# Nanobody edits at an acidic site on a halobacterial output domain

An acidic protein surface poses a chemical problem: its carboxylates are well solvated, and a binder must compensate for the water it displaces. The site studied here, on the halobacterial output domain-containing protein from Halobacteria, was rich in aspartate and glutamate, with a few neutral side chains among them.

Target sequence: MTERDDSTLAKSTEYGYDGRISPSVAVVLGIAEHEQCDPDILDFTLYEFVDPDALDSLVRGNHRLETNSTEVKVIVDDYDVSVQGDTVVVTDRTH

Starting nanobody: QVQLQESGGGLVQAGGSLRLSCAASGNPRDLRTMGWYRQAPGKEREFVAAINTRGNTSYADSVKGRFTISRDNAKNTVYLQMNSLKPEDTAVYYCASRNGRYWGQGTQVTVSS

This is the structural model for those sequences.
Amino acid sequence: MTERDDSTLAKSTEYGYDGRISPSVAVVLGIAEHEQCDPDILDFTLYEFVDPDALDSLVRGNHRLETNSTEVKVIVDDYDVSVQGDTVVVTDRTH
Amino acid sequence: QVQLQESGGGLVQAGGSLRLSCAASGNPRDLRTMGWYRQAPGKEREFVAAINTRGNTSYADSVKGRFTISRDNAKNTVYLQMNSLKPEDTAVYYCASRNGRYWGQGTQVTVSS
């Protein structure tokens, strides 16, 4: 067992991102931050779990209407991921 | 349950080489990204190297150019080739899976000057 005695507790990581990167890229970067690893060694492809273009469209919506209240929740690999506005929240999932 | 068993540690002179092995078993989802961490006496455990199932690797700056991580997916085994060893490489080396969520018991590497 690792040095962290509470490794079985659900971990949650909040990742704020610049509007110049897409929500789909931010999801990948948020998961990498959650895992404290280089995104290049993450061992999944986002497309396996969600269409990145569809995710980007849902989150960004119609920029002319400034409707950034949309929250998108998806399961990616072993994570529950919530995207709203410029924030991604990554939480460990057990089911 | 994930099980990780390190081997190949020992005593080696500075400038020498050593190859660590890690045999892994358990849920394949927890054994995708594999790697090595080390802990010297009185120090925090630090990242050494990691490799995913596609062969992409990441290394700590302190070991780049001297250490090489590799894996044999058929044997579910990960290796760390350590060349040009220095006394500051002395530590217990831990095999880890899923970026440090699971650890082996460790193997001692001692580099004498």

Nothing was measured in a laboratory: the structures were predicted, and each effect was judged by the prediction model's score for the interface. Each mutant was compared with its parent, the best design up to that point. Residues were numbered sequentially along each chain, not by an antibody scheme.

## R29H

Arg29, in the binder's CDR1 loop, formed salt bridges with target Asp77 and Asp78 and rested against the latter. With histidine there, computed binding went up, and the mutant became the parent. His29 lay against Asp78 and hydrogen-bonded to it, while binder Asn56 gained a bond to the backbone of target Asp40. A compact ring may have held this contact at less cost in flexibility than arginine.

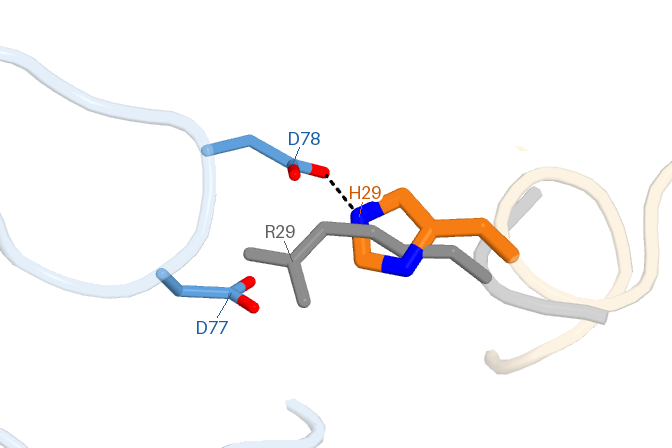
R29H is shown near target Asp77 and Asp78, with the old side chain gray, the new one orange and target residues blue. Only one of the repeated predictions is pictured each time, with dashes for its possible hydrogen bonds; the text counts only contacts that most of the models share.

## H29N

Asparagine replaced His29, the binder's hydrogen-bonding partner for target Asp78. The mutant was a poorer predicted binder, so histidine stayed. Asn29 made no consistent contact with the target, probably because its smaller amide lacked the ring's reach and surface.

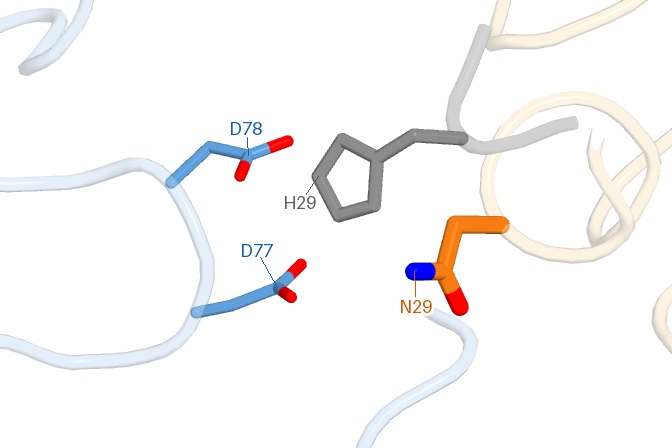
H29N is shown with target Asp77 and Asp78.

## N52P

In CDR2, binder Asn52 lay against target Ile41 and Asp43 and was changed to proline. The calculation strongly disfavored this edit, which was dropped. No reliable binding arrangement emerged, leaving no contacts to interpret. Proline restricts the backbone and lacks an amide hydrogen, so it may have distorted the loop.

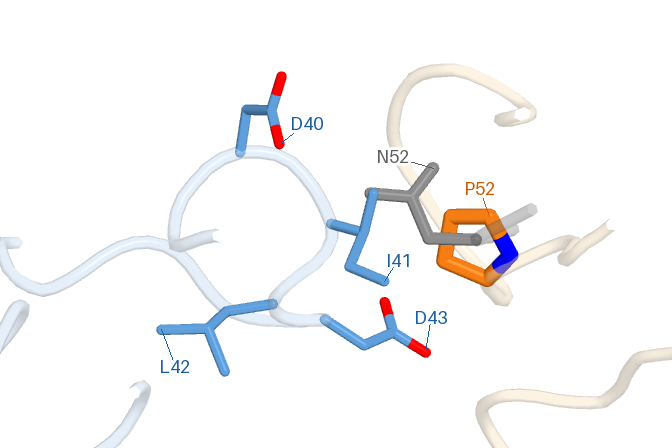
N52P appears beside target Asp40, Ile41, Leu42 and Asp43.

## G100R

Gly100, in the binder's CDR3, only grazed target Arg4 before its replacement by arginine. This mutant was superior by the score and became the parent. Arg100 hydrogen-bonded to the backbone of target Glu35 and to target Gln36, against which it also packed. Binder Asn99 gained a bond to Glu35. The benefit likely came from reaching polar groups that glycine could not, with a charge suited to the acidic surroundings.

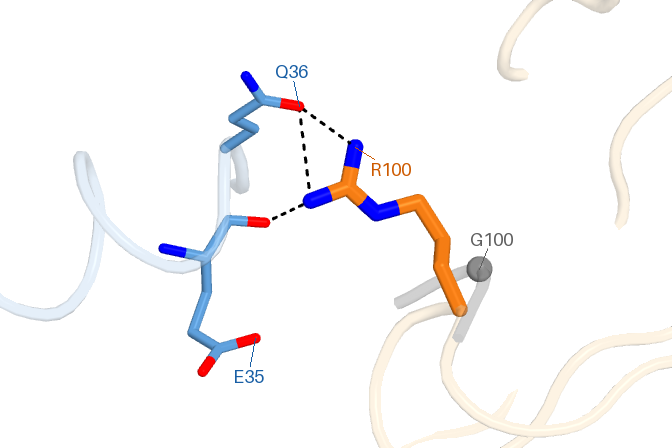
G100R is shown with target Glu35 and Gln36.

## T53R

Binder Thr53 in CDR2 sat against target Asp43, bonding to it through both backbone and side chain. An arginine here was expected to make a much weaker binder, and threonine was retained. The mutant could not be placed on the target with confidence. Positive charge was apparently no substitute for the close fit of a short hydroxyl-bearing residue.

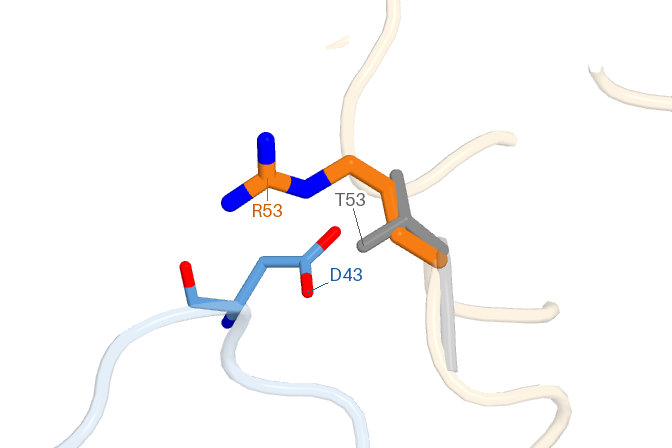
T53R is laid onto the parent's pose beside target Asp43.

## N56K

Lysine was substituted for binder Asn56 in CDR2, which hydrogen-bonded to the backbone of target Asp40. Computed binding fell sharply, and the edit was discarded. The modelled complex was too uncertain to show why, although lysine may have been too long to reproduce the amide's bond.

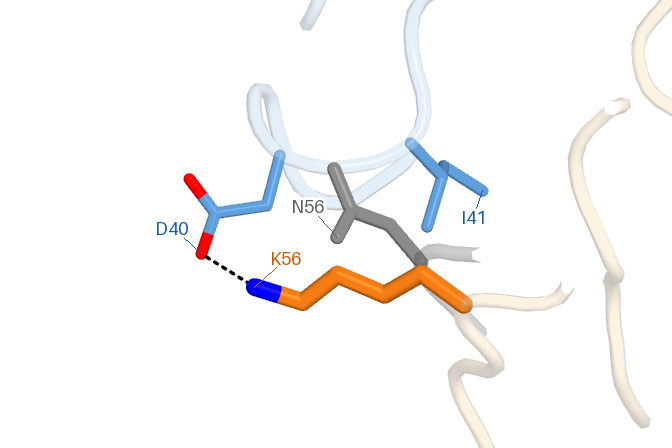
N56K appears with target Asp40 and Ile41.

## R101D

This edit reversed the charge of binder Arg101 in CDR3, which formed salt bridges with target Glu35 and Asp92. The mutant was far inferior by the score and was set aside. Asp101 found no stable partner. Binder Asn99 also lost its bonds to Glu35, and Ser58 its bond to target Asp38, though binder Thr33 gained bonds to target Asp43. Placing a carboxylate near others probably turned attraction into repulsion.

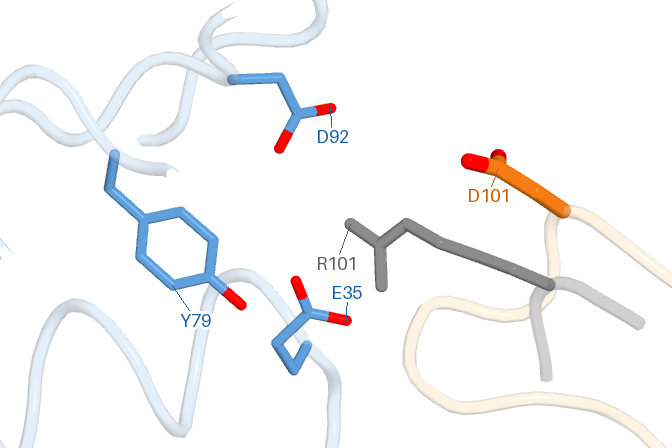
R101D is shown among target Glu35, Tyr79 and Asp92.

## R100K and R101K

Two binder arginines became lysines: Arg100, which contacted target Glu35 and Gln36, and Arg101, which paired with target Glu35 and Asp92. The result was a much poorer predicted binder, so both arginines stayed. No dependable pose was obtained. Because charge was conserved, arginine's reach or its broad hydrogen-bonding group likely mattered at one or both positions.

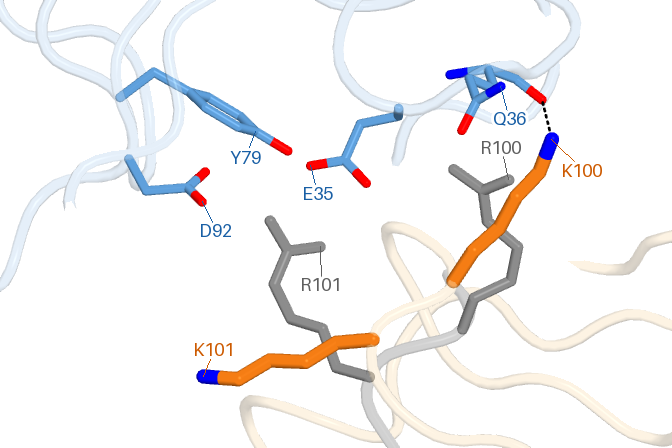
R100K and R101K are shown with target Glu35, Gln36, Tyr79 and Asp92.

## T33V and N99H

Binder Thr33 in CDR1, which touched target Ile41 and bonded to its backbone, became valine. Binder Asn99 in CDR3, which lay against target Glu35 and bonded to its side chain and backbone, became histidine. Together the edits were strongly favored by the calculation, and both were carried forward.

Val33 and His99 kept the packing but lost those hydrogen bonds. Binder Ala50 and Ser58 now met Ile41, with Ser58 leaving target Asp38, and binder Asn52 exchanged its packing against Ile41 for a bond to that residue's backbone. A more nonpolar enclosure for the isoleucine may explain the gain, but neither edit could be credited alone.

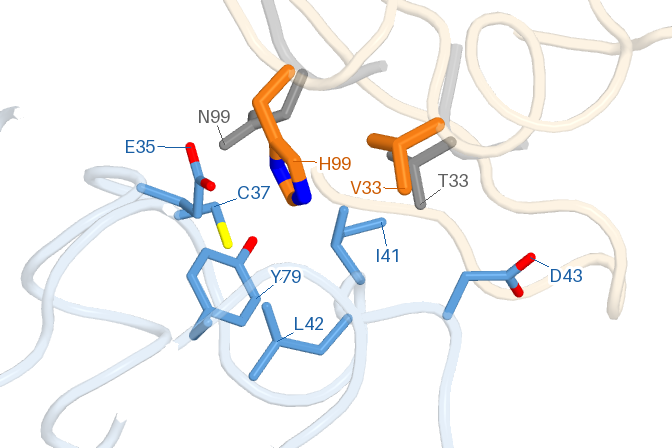
T33V and N99H appear with target Glu35, Cys37, Ile41, Leu42, Asp43 and Tyr79.

## V33H and A50I

Binder Val33 and Ala50, both touching target Ile41, were enlarged to histidine and isoleucine. Computed binding went down, and the parent was kept. Both new residues still touched Ile41, and His33 also bonded to its backbone and reached target Asp43. Binder Asn52 gained a bond to Asp43, but binder Arg32 lost its packing there and Arg54 its bond to target Thr45. Added bulk from either edit may have displaced these neighbors.

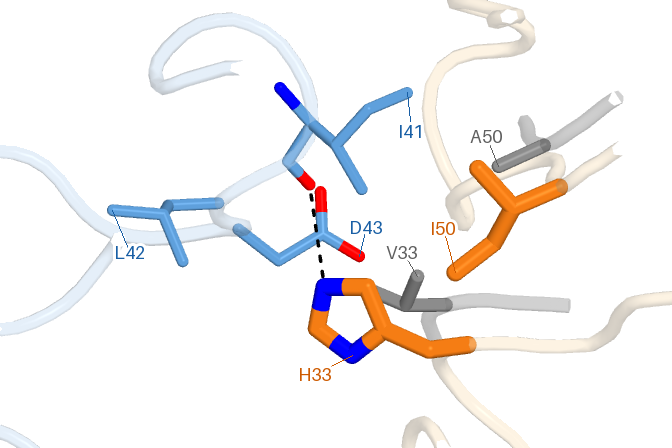
V33H and A50I are shown beside target Ile41, Leu42 and Asp43.

## R32Y

Binder Arg32 in CDR1 formed salt bridges with target Asp77 and Asp78, lay along target Asp43 and bonded to its backbone. Replacing it with tyrosine gave a mutant far inferior by the score, which was rejected. Tyr32 retained only the packing against Asp43. The pose shifted, costing binder Val33, Thr53 and Arg54 contacts with target Ile41, Asp43 and Thr45, respectively. The salt bridges had probably helped to orient the nanobody.

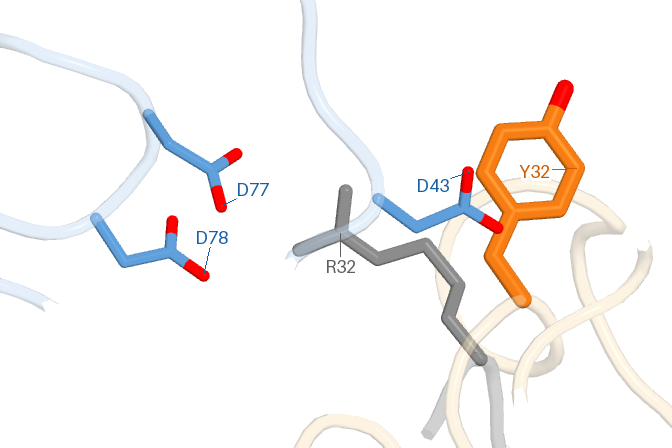
R32Y is shown with target Asp43, Asp77 and Asp78.

## R54G and H99I

Glycine replaced binder Arg54 in CDR2, which bonded to target Thr45 and formed a salt bridge with target Glu48. Isoleucine replaced binder His99, which rested on target Glu35. The mutant was expected to be a weaker binder and was not kept. Gly54 merely brushed target Asp43, while Ile99 touched target Glu35 and Cys37. Binder Asn52 also lost its bonds to the target backbone. Removal of the arginine's polar contacts was a plausible cause, though the edits were not separated.

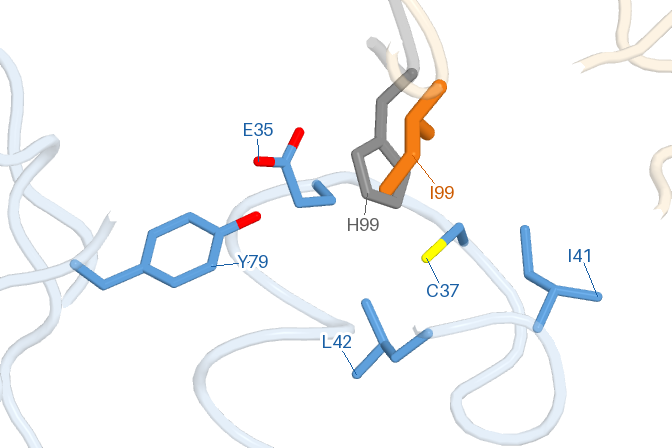
H99I appears with target Glu35, Cys37, Ile41, Leu42 and Tyr79.

## V33S

Binder Val33, a nonpolar contact for target Ile41, was changed to serine. The calculation disfavored the edit, and valine remained. Ser33 left Ile41 and hydrogen-bonded to target Asp43, while binder Thr53 lost its own bond to Asp43. Binder Asn52 and Arg54 formed new bonds to the backbone of target Leu42. Covering the isoleucine seemed to be worth more than these rearranged polar contacts.

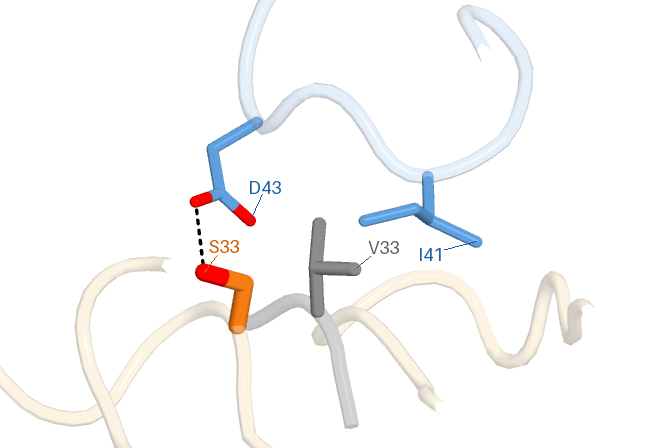
V33S is shown near target Ile41 and Asp43.

## R32N

Asparagine took the place of binder Arg32, which engaged target Asp43, Asp77 and Asp78. This was a poorer predicted binder, leaving the parent unchanged. Asn32 touched only Asp43, and binder Val33 and Ser58 lost contact with target Ile41. Like tyrosine, the neutral amide could not form salt bridges, which suggested a need for a long cationic side chain.

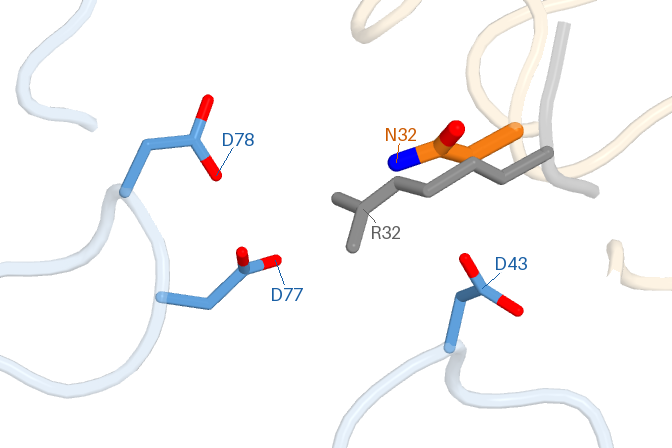
R32N appears with target Asp43, Asp77 and Asp78.

## H29Y and S58H

Binder His29, bonded to target Asp78, became tyrosine, and Ser58 in CDR2, touching target Ile41, became histidine. Computed binding dropped steeply, and neither edit was adopted. Tyr29 lay against Asp78 without the hydrogen bond, while His58 contacted target Asp38 and Ile41. The lost bond, crowding by the larger rings, or both could have been responsible.

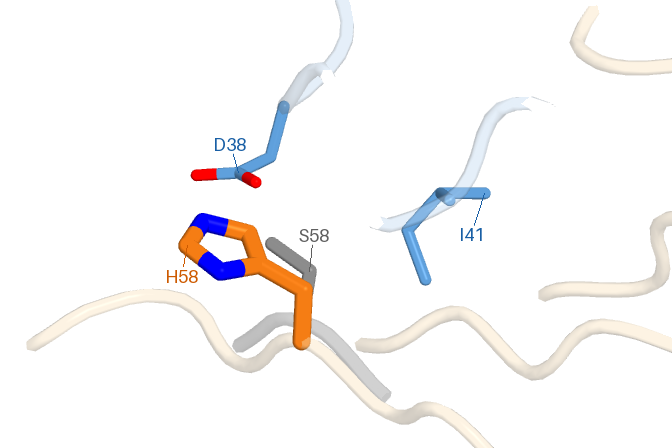
S58H is shown beside target Asp38 and Ile41.

## S58N and R101K

Asparagine replaced binder Ser58 beside target Ile41, and lysine replaced binder Arg101, the partner of target Glu35 and Asp92. The pair was heavily disfavored by the calculation and was dropped. The binding geometry was uncertain. Both mutants containing R101K had thus fared badly, suggesting a preference for arginine, although each carried a second edit.

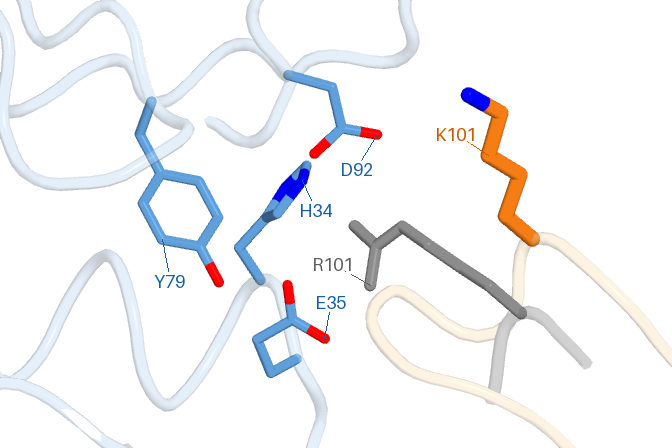
R101K appears among target His34, Glu35, Tyr79 and Asp92.

## T57D

Binder Thr57 in CDR2, in only marginal contact with target Ile41, was changed to aspartate. Computed binding was essentially unchanged, and the parent was retained. Asp57 was equally peripheral, which probably explained why a negative charge was tolerated.

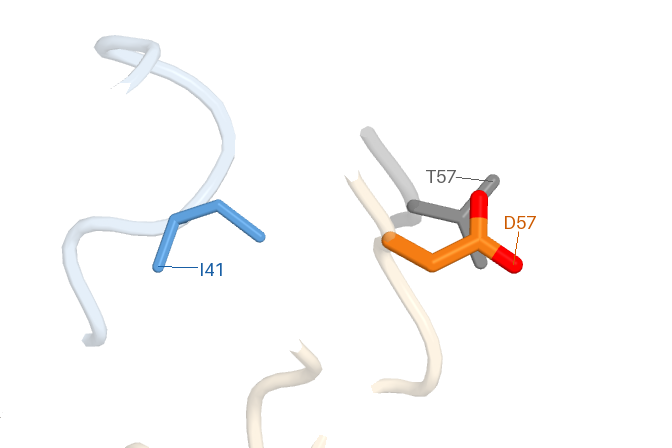
T57D is shown with target Ile41.

## R54S and S58I

Binder Arg54, which engaged target Thr45 and Glu48, became serine, while binder Ser58, against target Ile41, became isoleucine. The mutant was expected to be a far weaker binder and was discarded. Ser54 scarcely reached target Asp43, and Ile58 contacted target Asp38 and Ile41. Binder Val33 lost Ile41, and binder Asn52 and Asn56 lost their bonds to the backbone of target Asp40. The missing salt bridge and the extra bulk may both have contributed.

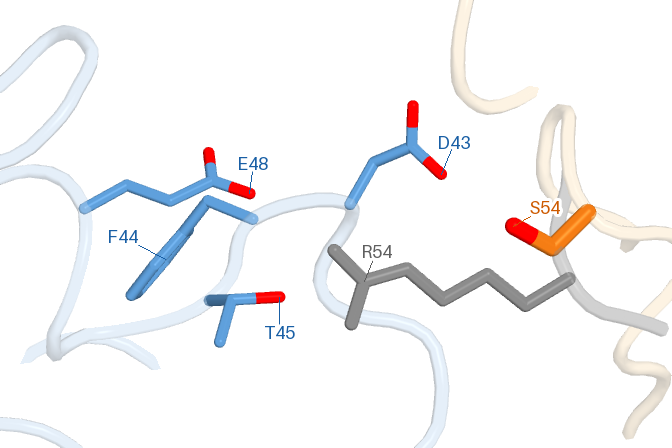
R54S appears with target Asp43, Phe44, Thr45 and Glu48.

## R32Y and S58E

Tyrosine replaced binder Arg32, the partner of target Asp43, Asp77 and Asp78, and glutamate replaced binder Ser58 beside target Ile41. By the score this mutant was greatly inferior, so the parent stood. No trustworthy complex was predicted. R32Y had been very damaging alone, so any further cost of Glu58 could not be determined.

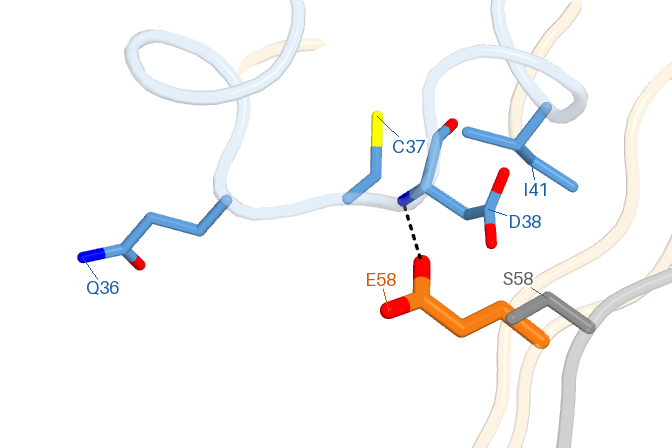
S58E is shown with target Gln36, Cys37, Asp38 and Ile41.

## R29H, T33V, N99H and G100R combined

The best design carried these four edits. It was a far better predicted binder than the starting nanobody, and its interface was modelled with confidence.

Final sequence: QVQLQESGGGLVQAGGSLRLSCAASGNPHDLRVMGWYRQAPGKEREFVAAINTRGNTSYADSVKGRFTISRDNAKNTVYLQMNSLKPEDTAVYYCASRHRRYWGQGTQVTVSS

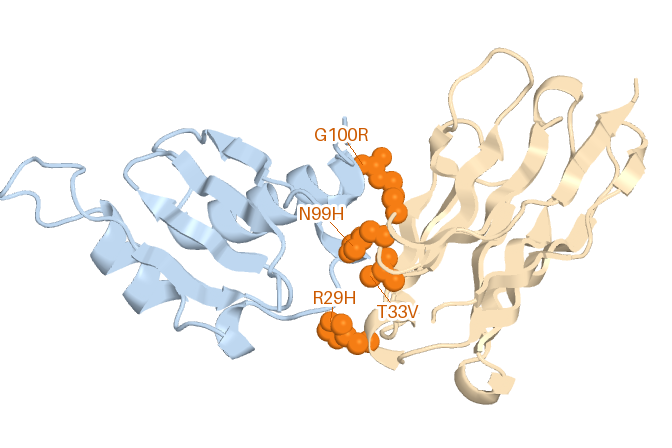
The whole final complex is shown with the target pale blue, the binder pale orange and the side chains that differ from the start as orange spheres.

The predictions favored binder arginines where they could reach specific target partners: Arg32 for Asp77 and Asp78, Arg101 for Glu35 and Asp92, and Arg100 for Gln36. Support for Arg54, paired with target Glu48, came only from double mutants. Binder Arg98 also formed a salt bridge with Asp78 but was never varied.

Around target Ile41, they favored compact binder residues: nonpolar Val33 and, on the evidence of paired edits, Ala50 and Ser58. Short polar side chains at binder Asn52, Thr53 and Asn56 suited target Asp43 and the nearby backbone. Histidine was the preferred residue tried at binder position 29, whereas His99 was favored only in company with Val33.

The changes to avoid, by these calculations, were neutral residues at binder position 32, an acid at 101, proline at 52, long cations at 53 or 56, and probably lysine for the CDR3 arginines tested or extra bulk around target Ile41. Even on this acidic surface, positive charge was favored only where the side chain also fitted.